Biochemist: The target is a DUF2283 domain-containing protein from Methanobrevibacter.

Target sequence: MKSKDKIFEVEYFYNESIDTLGIKVKRDFQYGQTVEMDEGILLDFDIDNVPTALELLNASEKLSVPKESFEKMHCFNMKVCVDKDSILMCAIFGFMIPNKDDEYELNYFIENNFDFVPTETELVIV

Starting nanobody: EVQLVESGGGLVKPGGSLRLSCAASGFTFSDYNMAWFRQAPGKEREFVSKISDGGSTSYADSVKGRFTISRDNAKNSLYLQMNSLRAEDTAVYYCARLEGGFTAAVDIWGQGTLVTVSS

Modelled complex:
Amino acid sequence: MKSKDKIFEVEYFYNESIDTLGIKVKRDFQYGQTVEMDEGILLDFDIDNVPTALELLNASEKLSVPKESFEKMHCFNMKVCVDKDSILMCAIFGFMIPNKDDEYELNYFIENNFDFVPTETELVIV
Amino acid sequence: EVQLVESGGGLVKPGGSLRLSCAASGFTFSDYNMAWFRQAPGKEREFVSKISDGGSTSYADSVKGRFTISRDNAKNSLYLQMNSLRAEDTAVYYCARLEGGFTAAVDIWGQGTLVTVSS
Repeated sequence: MKSKDKIFEVEYFYNESIDTLGIKVKRDFQYGQTVEMDEGILLDFDIDNVPTALELLNASEKLSVPKESFEKMHCFNMKVCVDKDSILMCAIFGFMIPNKDDEYELNYFIENNFDFVPTETELVIV
Repeated sequence: EVQLVESGGGLVKPGGSLRLSCAASGFTFSDYNMAWFRQAPGKEREFVSKISDGGSTSYADSVKGRFTISRDNAKNSLYLQMNSLRAEDTAVYYCARLEGGFTAAVDIWGQGTLVTVSS
């Protein structure tokens, strides 16, 4: 096992006034820093550089779903892979939509210009 | 009464600079993480920068290297130094108080200050 591979349970919050979806770990943490994976895609880390939250600004536009969809998000899985050269994030969202469950996927990759230790972290709704 | 009041907006030419201020009152400013957001005409409000109660900073990619967030806890004030301004920086800029550093958890907004970058 590589150092700091962890799976964390999350909760979510949708702020309709700014169309922002926040998904954060349930554990206590001290906020460290935020990395923008792409415009309006924010990945938060604690002071030990462990991922703690995903924040989607303009979330309804990014996922191409009505804002009311965020009232009934039934699944979420995000894997964050940090290596010496890159940070990779893959997140899957599931919304309870009448007559159809749809999964929505975001994948982002950036250069690791931070002093993050190589790790793999998974954030899930249980 | 909790209030955030922005100032320092105005008209500036491309390549210019402005410094925005946000005066906080009605709460213990030093205990809170703070942020700047902006809203351009016809667009949703977007994240610009945040600063933790301990001084750690984060920036949207579109402003990194050009904007600097800072705070003065003795003056209950939040600042945004904006350099190398571009037309796409034209927006109303809002001061925000964050619950727990979480950008989605804005609990107090200021009224905003208009920044216009005009060639």

Structural biologist: All structures and outcomes here are computed predictions, with no binding measurements behind them.

Biochemist: Numbering each chain sequentially, what does T103K in the binder's CDR3 do?

Structural biologist: It reduces predicted binding. T103 hydrogen-bonds to target E55, partly through its backbone. Lysine might seem a natural partner for glutamate, but the variant cannot be placed reliably on the target, so its contacts offer no explanation. The starting design remains our reference, the best so far.

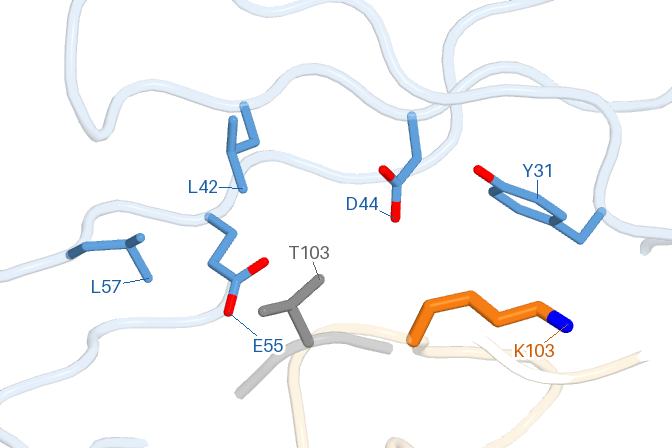
T103K near target Y31, L42, D44, E55 and L57, with the old side chain gray, the new one orange and target residues blue. Dashes in these pictures mark polar contacts in a single prediction; the text goes by what most predictions agree on, which may be fewer bonds.

Biochemist: What about A105L, also in CDR3?

Structural biologist: Predicted binding is improved. Alanine only grazes target F13, whereas leucine reaches far enough to rest against it. Binder S56 also gains contact with target Y31, although binder A104 loses its backbone hydrogen bond to target E55. Better burial of the aromatic ring probably outweighs that loss, and A105L joins the reference.

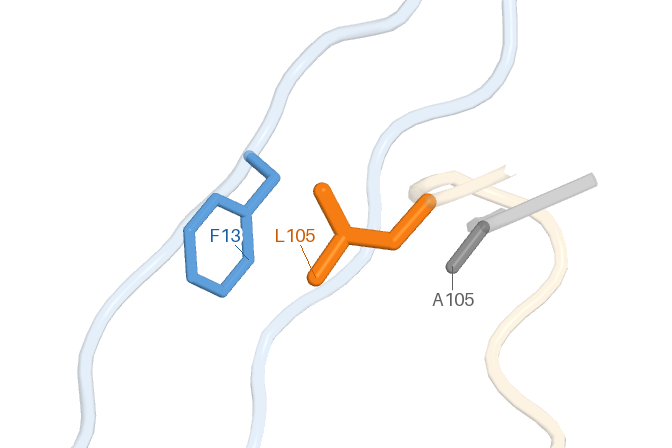
A105L beside target F13.

Biochemist: How does K50L in CDR2 fare?

Structural biologist: Predicted binding is reduced, so K50 stays. The lysine forms salt bridges with target D44 and E55, while leucine lies against target Y31, and the binder shifts. Framework residues F37 and R45 leave target I18, and binder E44 loses its salt bridge to target K67. Binder E44 and E46 end up near like charges, target E61 and E39 respectively. The lysine may help hold the whole binder in register.

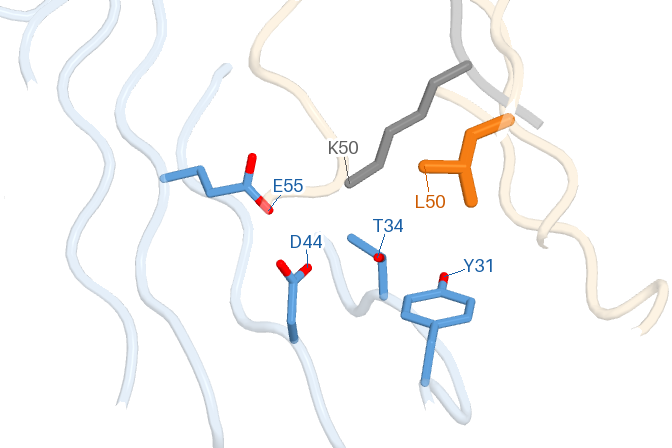
K50L with target Y31, T34, D44 and E55.

Biochemist: The next step pairs CDR2 and CDR3 substitutions, S56I/L98G. What happens?

Structural biologist: Together they reduce predicted binding, and neither is kept. S56 touches target Y31 and hydrogen-bonds to the backbone of target G32; isoleucine exchanges these for contact with target Q33. Binder A104 also loses target F13. Neither leucine nor glycine at 98 contacts the target consistently, but glycine could loosen the loop, so this step cannot assign the blame.

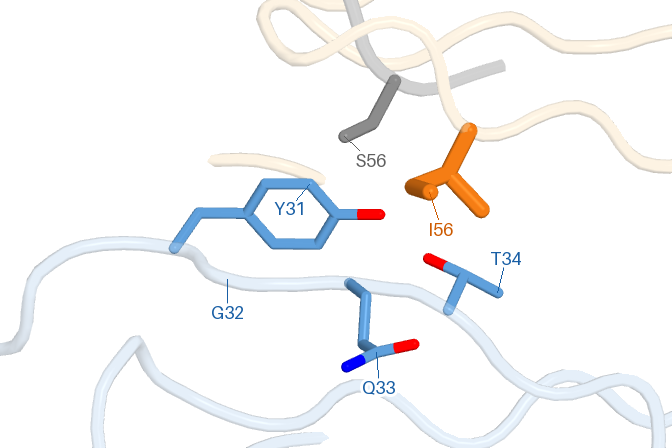
S56I with target Y31, G32, Q33 and T34.

Biochemist: And S52T in CDR2?

Structural biologist: That reduces predicted binding, and serine is retained. S52 sits against target Y31, and with threonine no dependable complex emerges. The extra methyl group may crowd that spot, though this is only an inference.

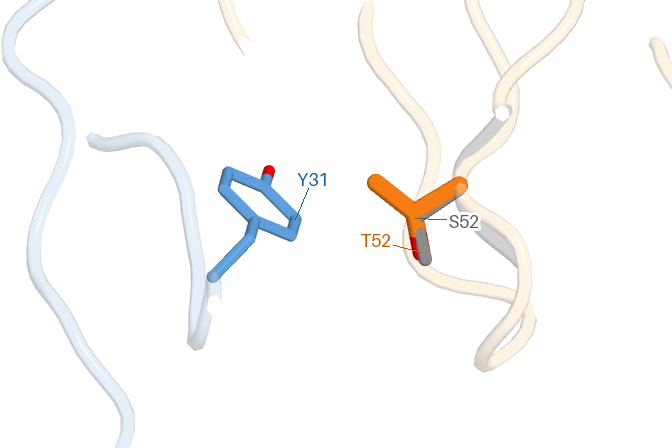
S52T laid onto the earlier design's pose, beside target Y31.

Biochemist: Back at binder position 50, what does K50F give?

Structural biologist: Reduced predicted binding, with no convincing placement of the binder. Phenylalanine cannot reproduce the salt bridges to target D44 and E55. Since leucine also does worse, this acidic patch appears to prefer a charged or polar partner to a hydrophobic one. The reference keeps K50.

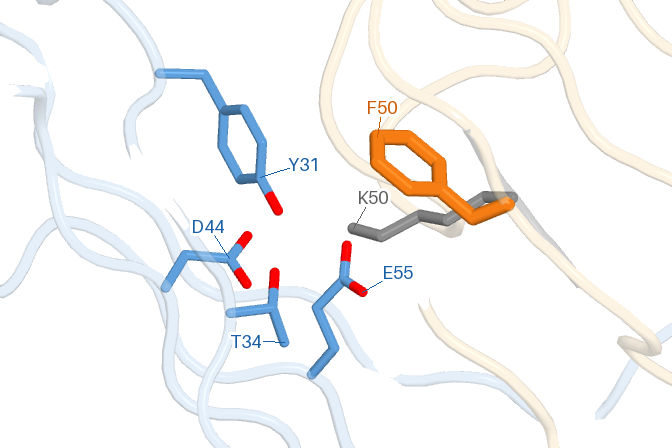
K50F laid onto the earlier design's pose, with target Y31, T34, D44 and E55.

Biochemist: What does S56I do by itself?

Structural biologist: Predicted binding is reduced even without L98G. Isoleucine again trades target Y31 and the G32 backbone hydrogen bond for Q33, and binder A104 loses target F13. There are gains: binder F47 meets target L42, binder K50 hydrogen-bonds to target T34, and the A104 backbone bonds to target E55. They apparently do not compensate. A small hydroxyl-bearing residue seems to suit this spot, and S56 stays.

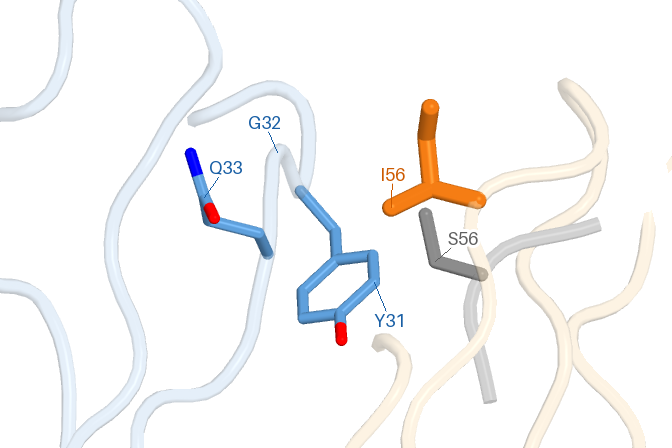
S56I with target Y31, G32 and Q33.

Biochemist: How about T103I in CDR3?

Structural biologist: It improves predicted binding and is carried forward. Threonine's contacts are with target E55. Isoleucine preserves that packing and the backbone hydrogen bond while extending to target T20 and L57. Binder A104 regains its backbone bond to E55, although binder K50 loses its E55 salt bridge, and binder S56 and A104 ease away from target Y31 and F13. Isoleucine is branched like threonine but more hydrophobic, which plausibly suits this strand surface better than the long, charged lysine does.

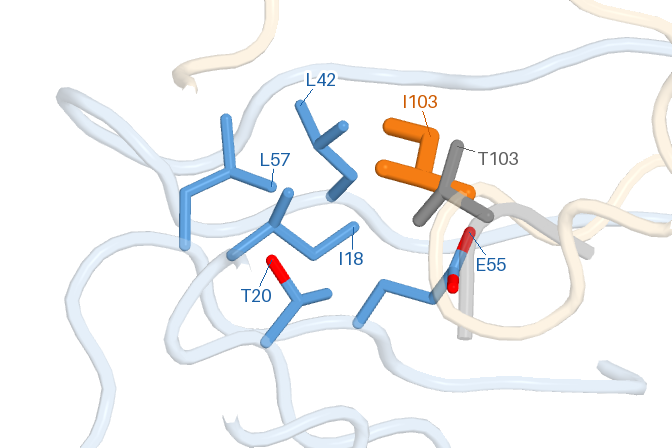
T103I among target I18, T20, L42, E55 and L57.

Biochemist: What comes of S56V/A104S, in CDR2 and CDR3?

Structural biologist: Predicted binding is greatly reduced, and both are dropped. S56 by now only brushes target Y31 and G32, and valine contacts target Q33 instead. A104 nestles against target T20, with backbone hydrogen bonds to target N15 and E55; serine keeps only glancing contacts, though binder F102 gains target G22. Losing those backbone bonds is a likely cause, but the substitutions are not tested separately.

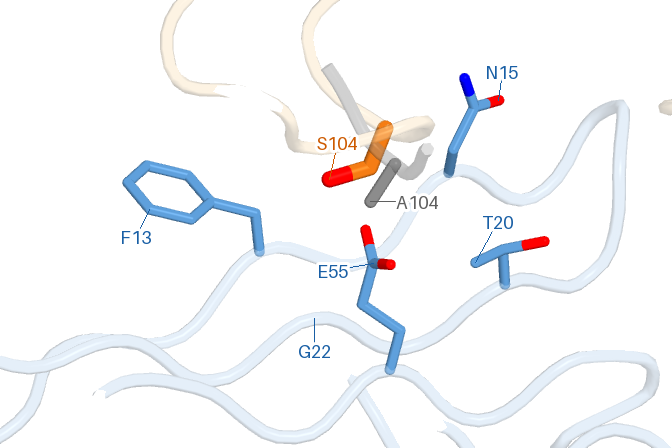
A104S with target F13, N15, T20, G22 and E55.

Biochemist: And F102H in CDR3?

Structural biologist: It sharply reduces predicted binding, so the reference stands. F102 lies against target K24, F29, A53 and E55, whereas the histidine variant has no trustworthy bound arrangement. Histidine is also aromatic but much more polar, which suggests that this site needs a hydrophobic side chain.

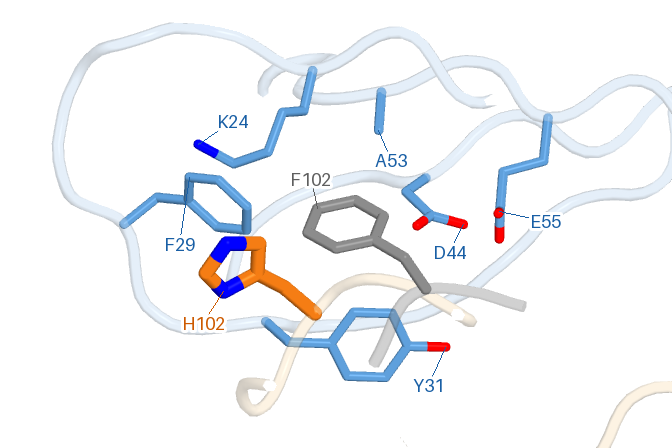
F102H laid onto the earlier design's pose, with target K24, F29, Y31, D44, A53 and E55.

Biochemist: What about F102S/I103V in the same loop?

Structural biologist: Predicted binding is reduced by a large margin, and neither is adopted. Serine gives up phenylalanine's packing and merely skims target G22 and E55. Valine holds on to E55 but no longer reaches target T20 or L57. Binder A104 loses its backbone bond to E55, while binder K50 regains its E55 salt bridge and binder S58 meets target T34. Shrinking both side chains probably leaves too much surface uncovered, though their separate shares are unknown.

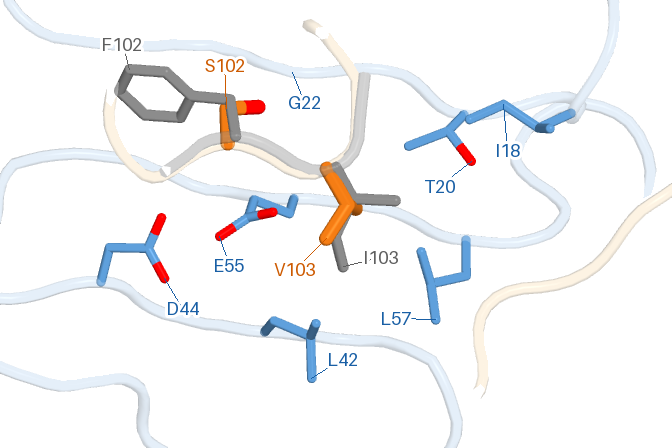
F102S/I103V with target I18, T20, G22, L42, D44, E55 and L57.

Biochemist: What is the effect of S58R in CDR2?

Structural biologist: Improved predicted binding, making this the new reference. Serine scarcely reaches target T34. Arginine lies along target T34 and L42, hydrogen-bonds to the T34 backbone and forms a salt bridge with target E36. Its length and charge both seem useful on this strand. Meanwhile, binder F102 and A104 gain contact with target F13, and binder I103 loses its packing against target T20 and E55.

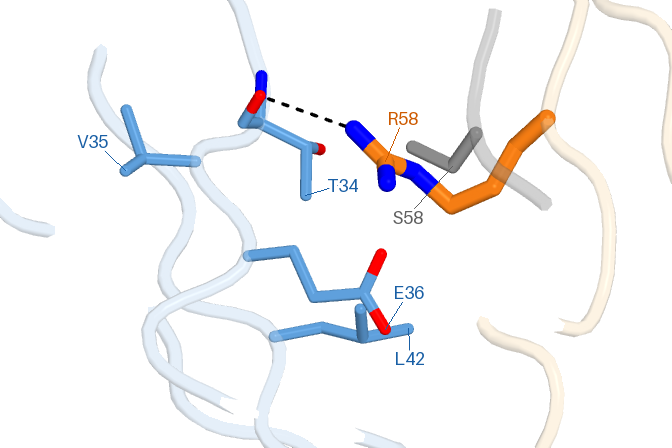
S58R with target T34, V35, E36 and L42.

Biochemist: How does G100D/F102L in CDR3 compare?

Structural biologist: The pair improves predicted binding, and both enter the reference. Glycine makes no lasting contact, whereas aspartate rests against target K24 and F29 and forms a salt bridge with K24. Leucine at 102 retains target K24, A53 and E55 but lets go of F13. Binder K50 gains a hydrogen bond to target T34, and binder S52 meets target Y31. Packing is lost between binder R58 and target T34 and L42, and between binder A104 and target F13. An aromatic ring at 102 looks dispensable here, but neither substitution can be credited alone.

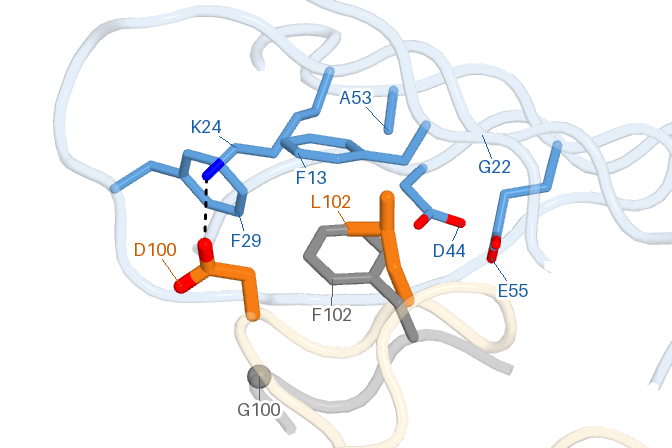
G100D/F102L with target F13, G22, K24, F29, D44, A53 and E55.

Biochemist: What happens with D100S?

Structural biologist: Predicted binding is reduced, so D100 stays. Serine only just reaches target K24, losing the salt bridge and the packing against K24 and F29. Binder K50 loses its bond to target T34 and binder L102 leaves target A53, although binder I103 recovers packing with target T20 and E55. Either size or charge could explain the result.

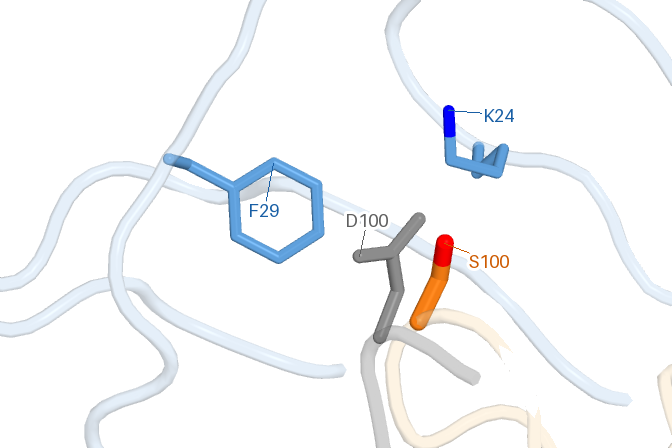
D100S beside target K24 and F29.

Biochemist: And with D100N?

Structural biologist: Predicted binding is essentially unchanged, and the reference keeps aspartate. Asparagine is similar in size and still lies against target K24 and F29, without the salt bridge. Set beside serine, it suggests that filling this space matters more than carrying a charge.

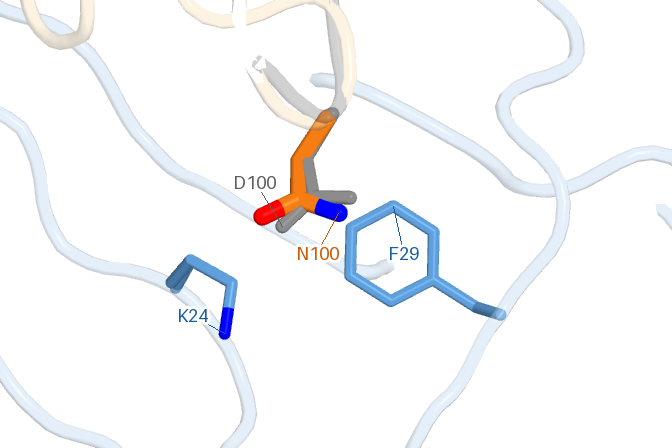
D100N beside target K24 and F29.

Biochemist: Which design ranks best overall?

Structural biologist: The one carrying S58R/G100D/F102L/T103I/A105L, whose predicted binding is greatly improved over the start, with a confidently modelled interface.

Final sequence: EVQLVESGGGLVKPGGSLRLSCAASGFTFSDYNMAWFRQAPGKEREFVSKISDGGSTRYADSVKGRFTISRDNAKNSLYLQMNSLRAEDTAVYYCARLEDGLIALVDIWGQGTLVTVSS

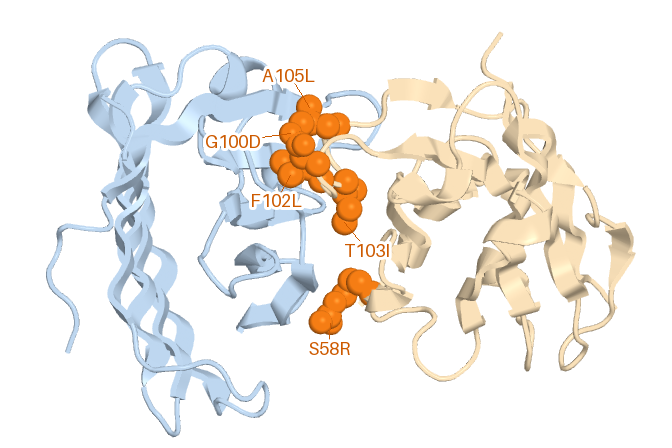
The final complex, with the target pale blue, the binder pale orange and side chains that differ from the start as orange spheres.

Biochemist: So what does this target want from a binder?

Structural biologist: The predictions favor a hydrophobic CDR3 stretch across the target's strands: binder L102 against target K24, A53 and E55, I103 against target L57, and L105 against target F13. Backbone hydrogen bonds tie binder I103 to target E55 and binder A104 to target N15 and E55. At binder position 100, either aspartate or asparagine covers target K24 and F29.

In CDR2 they favor polar residues: lysine at 50 near target T34 and the acidic patch, arginine at 58 reaching target T34 and E36, and small serines at 52 and 56. The framework adds F37, R45 and W109 around target I18, F47 on target L57, and K64 paired with target E36, though none of these positions is varied.

They disfavor hydrophobic replacements at binder position 50, branched residues at 52 or 56, lysine at 103, histidine at 102 and serine at 100. Serine at 102 or 104 also looks risky, although that evidence comes only from paired substitutions.